# Fitting a minibinder to an OmpA-like domain

The surface that the binder covers combines a stretch of β-strand with neighboring loops and short pieces of helix. It belongs to an OmpA-like domain-containing protein from Commensalibacter, and the binder is a 63-residue chain of three helices. All structures and binding changes described here are computed predictions, not experimental observations.

Target sequence: MRRFLPIIFGSLLLAACSQTTSLTPNNNRTYVIFFPFASSELDDAAMTTINQAVKYAKSFPEKQVYVEGYAAVYGDMSLDEMMASQRTQAVAQQIVTDGVDKVRVHDSAQPPANQADQVAARRVEIEVK

Starting binder: SELEERLFRDYIIIFKILKRARKNGNEFTIEEMKKIALSGFKGESEKIRKKVKERFDKYFGKQ

The two are predicted to dock like this:
């Protein structure tokens, strides 16, 4: 008596369910860093946020990392625009230093989207998408 | 004062930005969101920063 038939039955059941749902819906993440006036210094809160973004980027190597700096709207001077560039570069450099491949990191300074709230405009957003 | 009220409204907008980021998969605690938000006020006097924090705690402490 040979007992070969039970093995085939077991493996077929494992293939039948839910494994096609391993493609998780949009797990893109946004991280935000706010800065005081005239500063591009990465404080403890900024470093913690960057660490979280880096850990996520390392867990999903197919995703790109976008670092977007914001500035005050037109009519405020070049200081805020220069600070937005410096903030963006500081954050992007720290991400690379923390181990995300440079080719995956894309930094840009965005045009101001909201001038009414000056603290809210002094930010960098990190998107892992 | 008017300055304190403007800074408090600005703080609320910052918190709304962070809540949107949290909804997109970040697992910020409320305390982490406070720390991230308060970074933007480090240039303000200690008196103003304390008043903004107290109003933030009151506004969200019962939400």

Each candidate is made from the best design so far, called the working design, and is compared with it.

## The helices facing target F34

Looking at I14V, the predicted binding verdict is favorable. This position in the binder's first helix rests against target F34, V119 and A120. Valine keeps those partners with one carbon fewer, although binder D10 loses its hydrogen bond to the target V119 backbone. The smaller branched side chain may fit more comfortably, but the contacts alone do not explain the gain. I14V enters the working design.

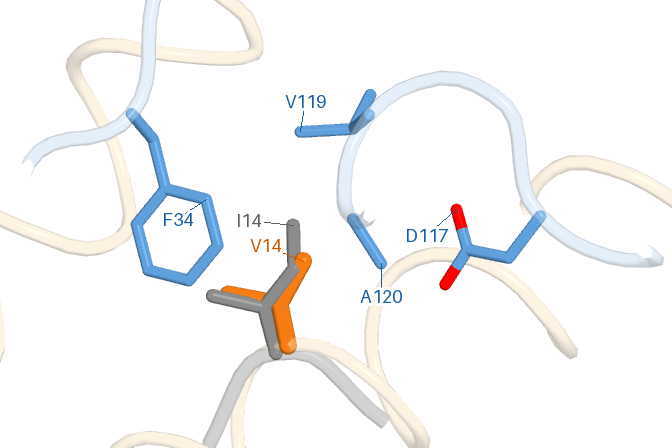
I14V beside target F34, V119 and A120, with the old side chain gray, the new one orange and target residues blue. Dashes in these pictures mark polar contacts in a single prediction; the discussion ignores those that don't recur across predictions.

Predicted binding under A37W is severely impaired. Tryptophan in the second helix only grazes target F34, as alanine did. Elsewhere, binder D10 regains its hydrogen bond and binder R20 forms a salt bridge with target E125, so the contacts leave the loss unexplained. A37 stays.

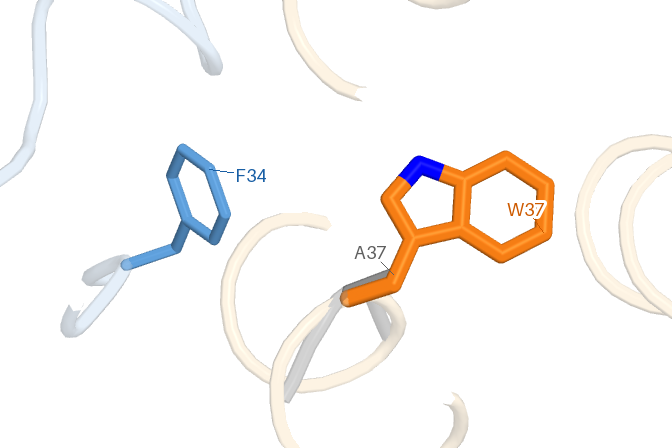
A37W beside target F34.

Introduced into the working design, V14F produces a large loss in modelled binding. Phenylalanine touches the same target residues as valine, suggesting that its ring is too bulky for the space. Binder R20 now pairs with target E125 but also approaches the like-charged target R123, and binder N24 hydrogen-bonds to target T30. V14 stays.

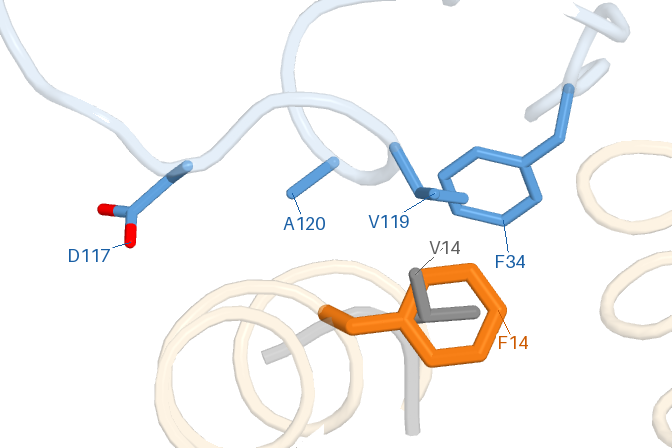
V14F among target F34, V119 and A120.

The candidate combining V14S and I36L has a far lower predicted affinity. Small, polar serine keeps target F34 but loses V119 and A120, while leucine in the second helix trades target F34 for A45. Either change could weaken the hydrophobic cluster, and neither is kept.

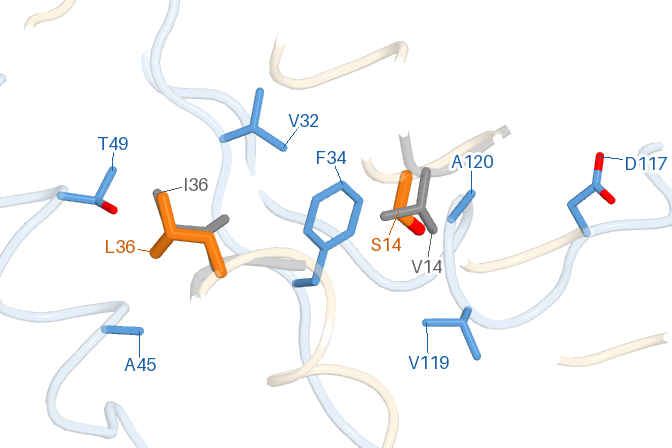
V14S and I36L with target F34, A45, V119 and A120.

For V14A alone, the computed verdict is unfavorable. Like serine, alanine reaches target F34 but no longer V119 or A120. Position 14 thus appears to need enough bulk to span this patch without crowding it, and valine remains.

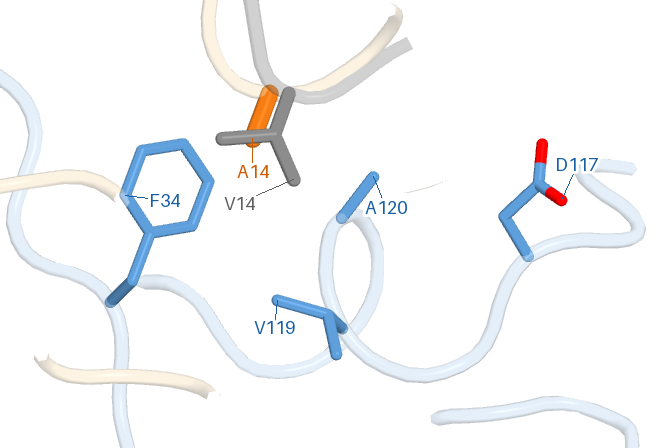
V14A with target F34, V119 and A120.

## The strand and its flanking loops

Under G25Q with F28Q, predicted binding is impaired. In the binder's first loop, G25 had a backbone hydrogen bond to target R29, and F28 lay against target Y31, T49 and Q52. Q25 instead touches target Y31 and hydrogen-bonds to T49 and the V32 backbone, while Q28 finds no lasting partner.

The whole binder shifts, gaining polar contacts through its D10 and R20 but losing hydrogen bonds through its N26 and S39. The new bonds apparently cannot replace the old arrangement, and both edits are dropped.

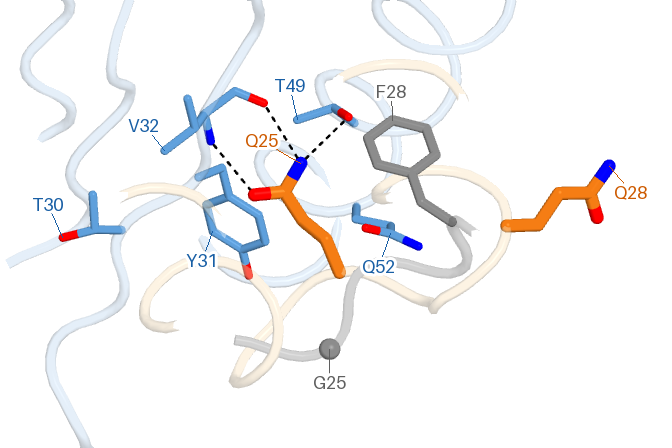
G25Q and F28Q near target Y31, V32, T49 and Q52, with the old binder laid onto the new pose.

Introducing D10H and G40Y produces a large predicted loss in binding. Histidine still touches target V119 and removes a negative charge near target D117. Tyrosine, in the second helix, keeps glycine's backbone hydrogen bond to target R122, lies against F34 and R122, and hydrogen-bonds to the V119 backbone.

However, binder V14 loses target V119 and A120, and binder F41 loses V119, even as binder I13 gains it. The tyrosine may wedge the existing packing apart, though its effect cannot be separated from that of histidine. Neither is kept.

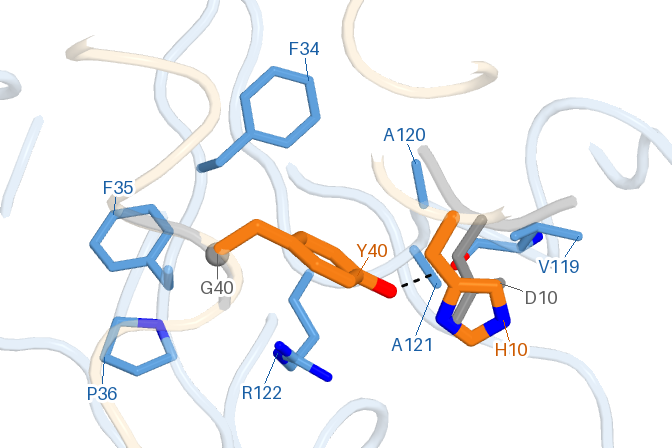
G40Y and D10H with target F34, V119, A120 and R122.

## The second and third helices

Variant I36A has a predicted affinity similar to that of the working design. Alanine only brushes target F34 and A45, where isoleucine pressed against F34, and binder D10 slips off target V119. This packing seems dispensable, but removing it brings no advantage, so I36 stays.

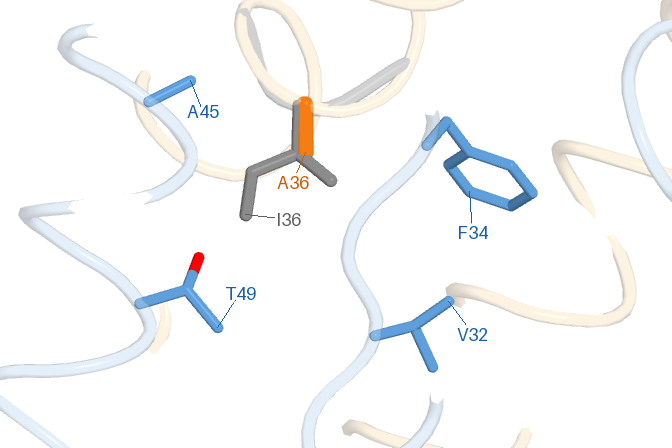
I36A near target F34 and A45.

Looking at R55L, the modelled verdict is neutral. Neither side chain at this third-helix position makes lasting contact with the target, which probably explains why the charge matters little. R55 stays.

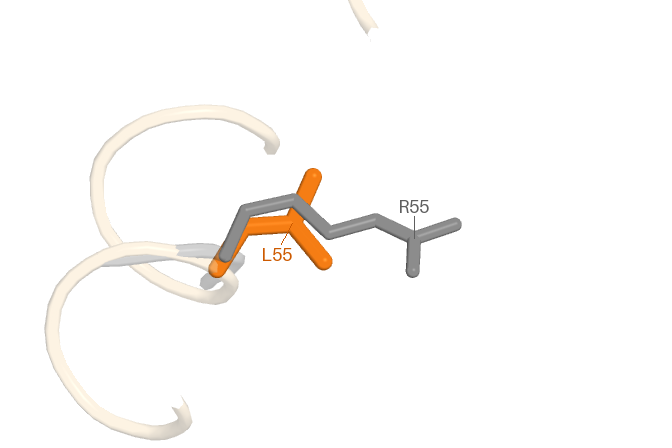
R55L, with no target residue close enough to be drawn.

## The rim of the interface

Predicted binding under G43A is impaired. In the binder's second loop, glycine grazes target P36, and alanine grazes P36 and F37. Such light contacts do not account for the loss, and G43 stays.

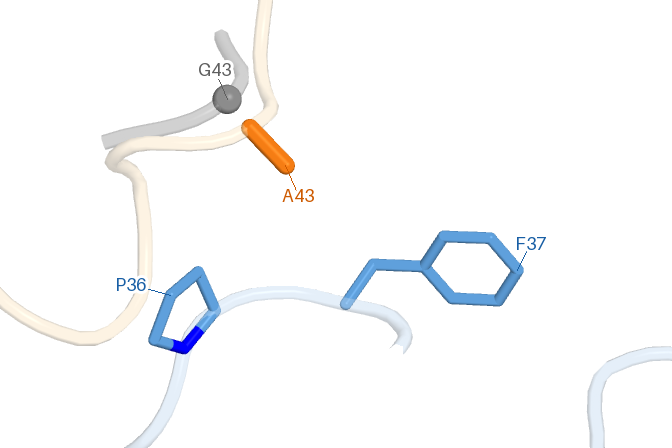
G43A beside target P36 and F37.

Introduced into the first loop, N26M produces no net change in computed binding. Methionine keeps the packing against target Y31, but cannot make asparagine's hydrogen bond to the target T30 backbone. Binder N24 gains a backbone-to-backbone bond with T30, which may compensate. The edit is not adopted.

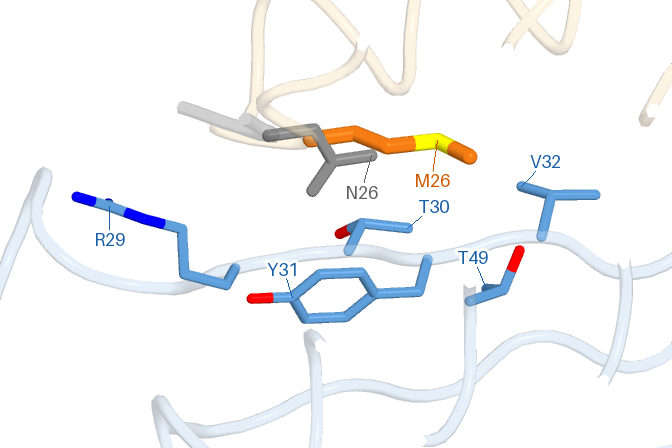
N26M beside target T30 and Y31.

With N24E and K42N, predicted affinity is similar. Glutamate turns a glancing loop contact into a hydrogen bond with target T30. Asparagine gives up lysine's salt bridge with target D43 and rests on target P36, while binder R20 pairs with target E125. Gains and losses may cancel, and neither edit is kept.

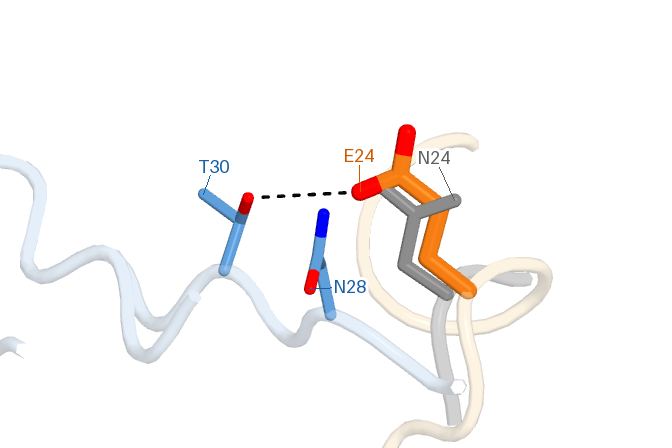
N24E near target N28 and T30.

For R9M with S39P, the predicted verdict is strongly unfavorable. Position 9 loses only a faint contact with target D117. Proline touches target P36 but lacks serine's hydrogen bond to target D43, and binder I17 comes away from target F34. Proline also lacks a backbone NH and may distort the second helix, making it the likelier cause, though it is not tested alone. Both edits are dropped.

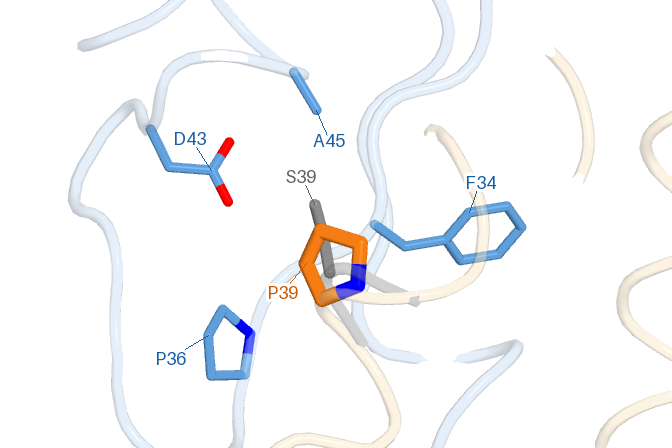
S39P with target F34, P36 and D43.

## The first helix near target D117

Under D10N with I13D, modelled binding is improved. D10 had placed a negative charge near target D117. Neutral asparagine keeps the packing on target V119, hydrogen-bonds to its backbone, and uses its own backbone to bond with D117.

One helical turn away, D13 gives up isoleucine's packing on target D117 and A120 and brings its own negative charge near D117. The contacts suggest that N10 supplies the benefit, but only the pair is tested. Both edits enter the working design.

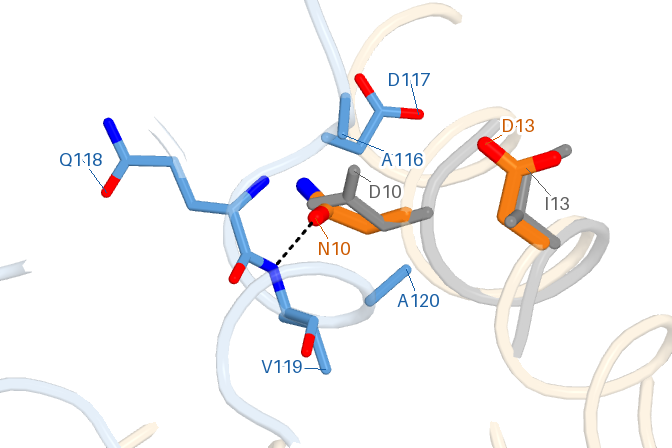
D10N and I13D with target D117, V119 and A120.

## The binder's loops and outer faces

Introducing N26Q and F28M produces a large loss in predicted binding. N26 by now only skims target T30 and Y31, whereas Q26 lies against Y31 and hydrogen-bonds to target T49 and the V32 backbone. Binder I17 also gains target A120, and binder E27 bonds to target Q52. Methionine, however, loses the phenylalanine's hold on target Y31, T49 and Q52, as glutamine did earlier. Neither edit is kept.

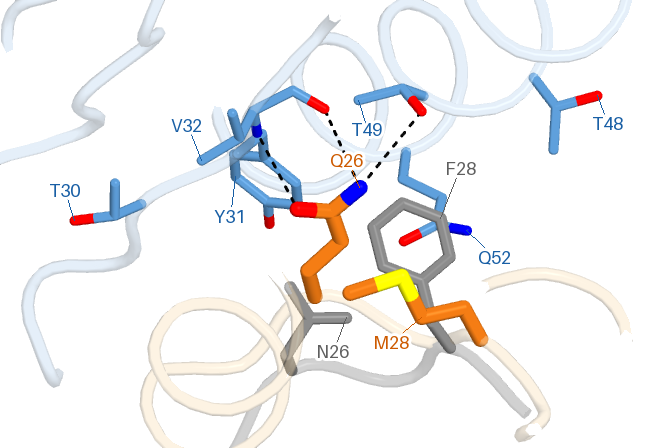
N26Q and F28M with target Y31, V32, T49 and Q52.

Variant G43N has a similar computed affinity. Asparagine rests on target P36, where glycine now has no lasting contact. The position can therefore take a side chain, despite the alanine result, but G43 stays.

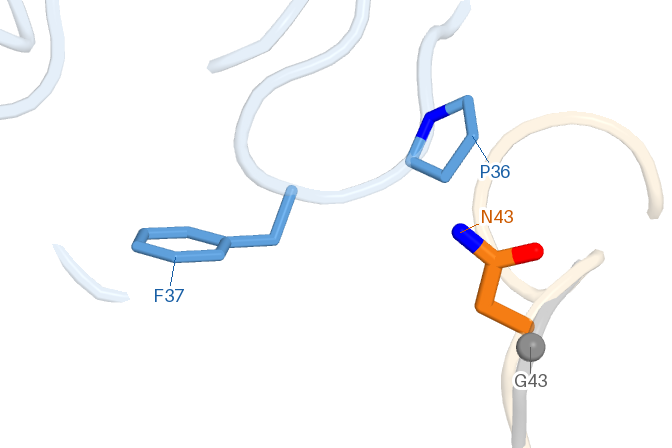
G43N near target P36 and F37.

Looking at N26Q with K58E, the predicted verdict is neutral. Here glutamine only skims target R29, T30 and Y31, and position 58 in the third helix stays clear of the target with either charge. Tolerance of N26Q here points to F28M, alone or together with Q26, as the source of the earlier loss. Neither edit is adopted.

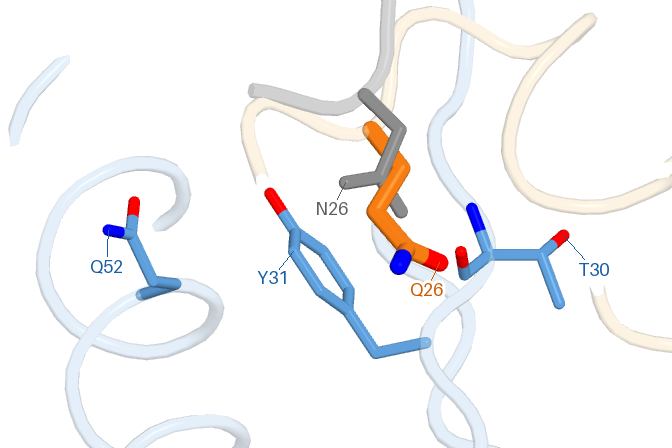
N26Q near target T30, Y31 and Q52.

Under R6I with I30K, predicted binding is preserved. These positions in the first and second helices have no lasting target contact before or after, consistent with their indifference to swapping charged and hydrophobic side chains. The working design is unchanged.

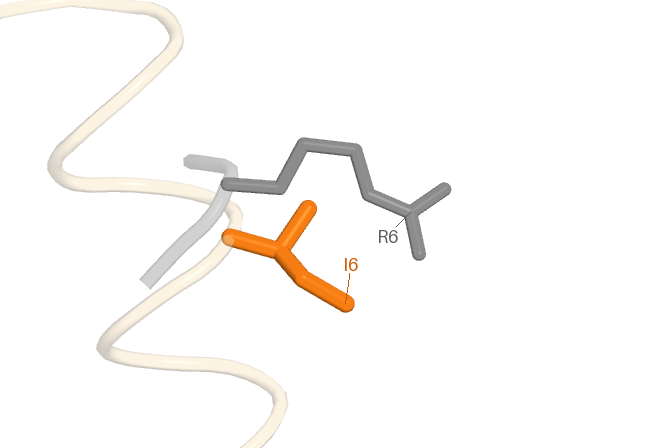
R6I, with no target residue close enough to be drawn.

## What the target asks of a binder

The best design carries D10N, I13D and I14V. It is predicted to bind far better than the starting design, with a confidently modelled interface.

Final binder: SELEERLFRNYIDVFKILKRARKNGNEFTIEEMKKIALSGFKGESEKIRKKVKERFDKYFGKQ

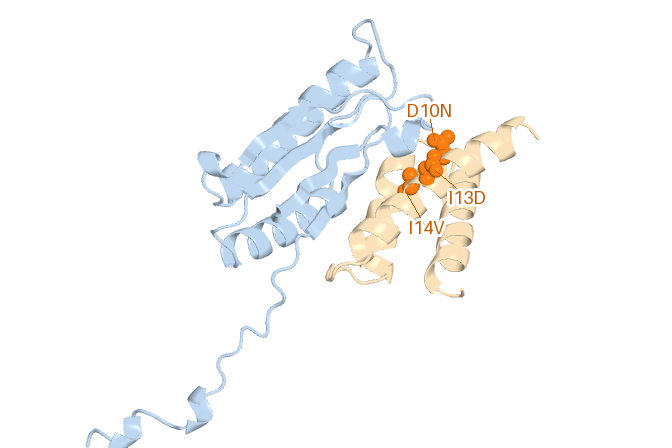
The final complex, with the target pale blue, the binder pale orange and side chains that differ from the start as orange spheres.

The predictions favor a closely fitted hydrophobic center over target F34, V119 and A120. Binder position 14 does best with valine, slightly smaller than the original isoleucine, and is surrounded by nonpolar contacts from I17, L18 and F41. Neighboring I36 can shrink with little effect. Beside target D117, the favored combination is a neutral hydrogen-bonding asparagine at 10 with aspartate at 13.

At the edges, the models favor keeping the aromatic F28 against target Y31, T49 and Q52. They also favor G25 and G40, whose backbones bond to target R29 and R122, and S39, which bonds to target D43. The evidence for each comes from paired edits. Position 26 is more permissive, as are the noncontacting positions tested.

The predictions argue against very small or aromatic side chains at 14, tryptophan at 37 and alanine at 43, and they counsel caution with proline at 39 or tyrosine at 40. Above all, they disfavor buying extra hydrogen bonds at the expense of well-fitted packing.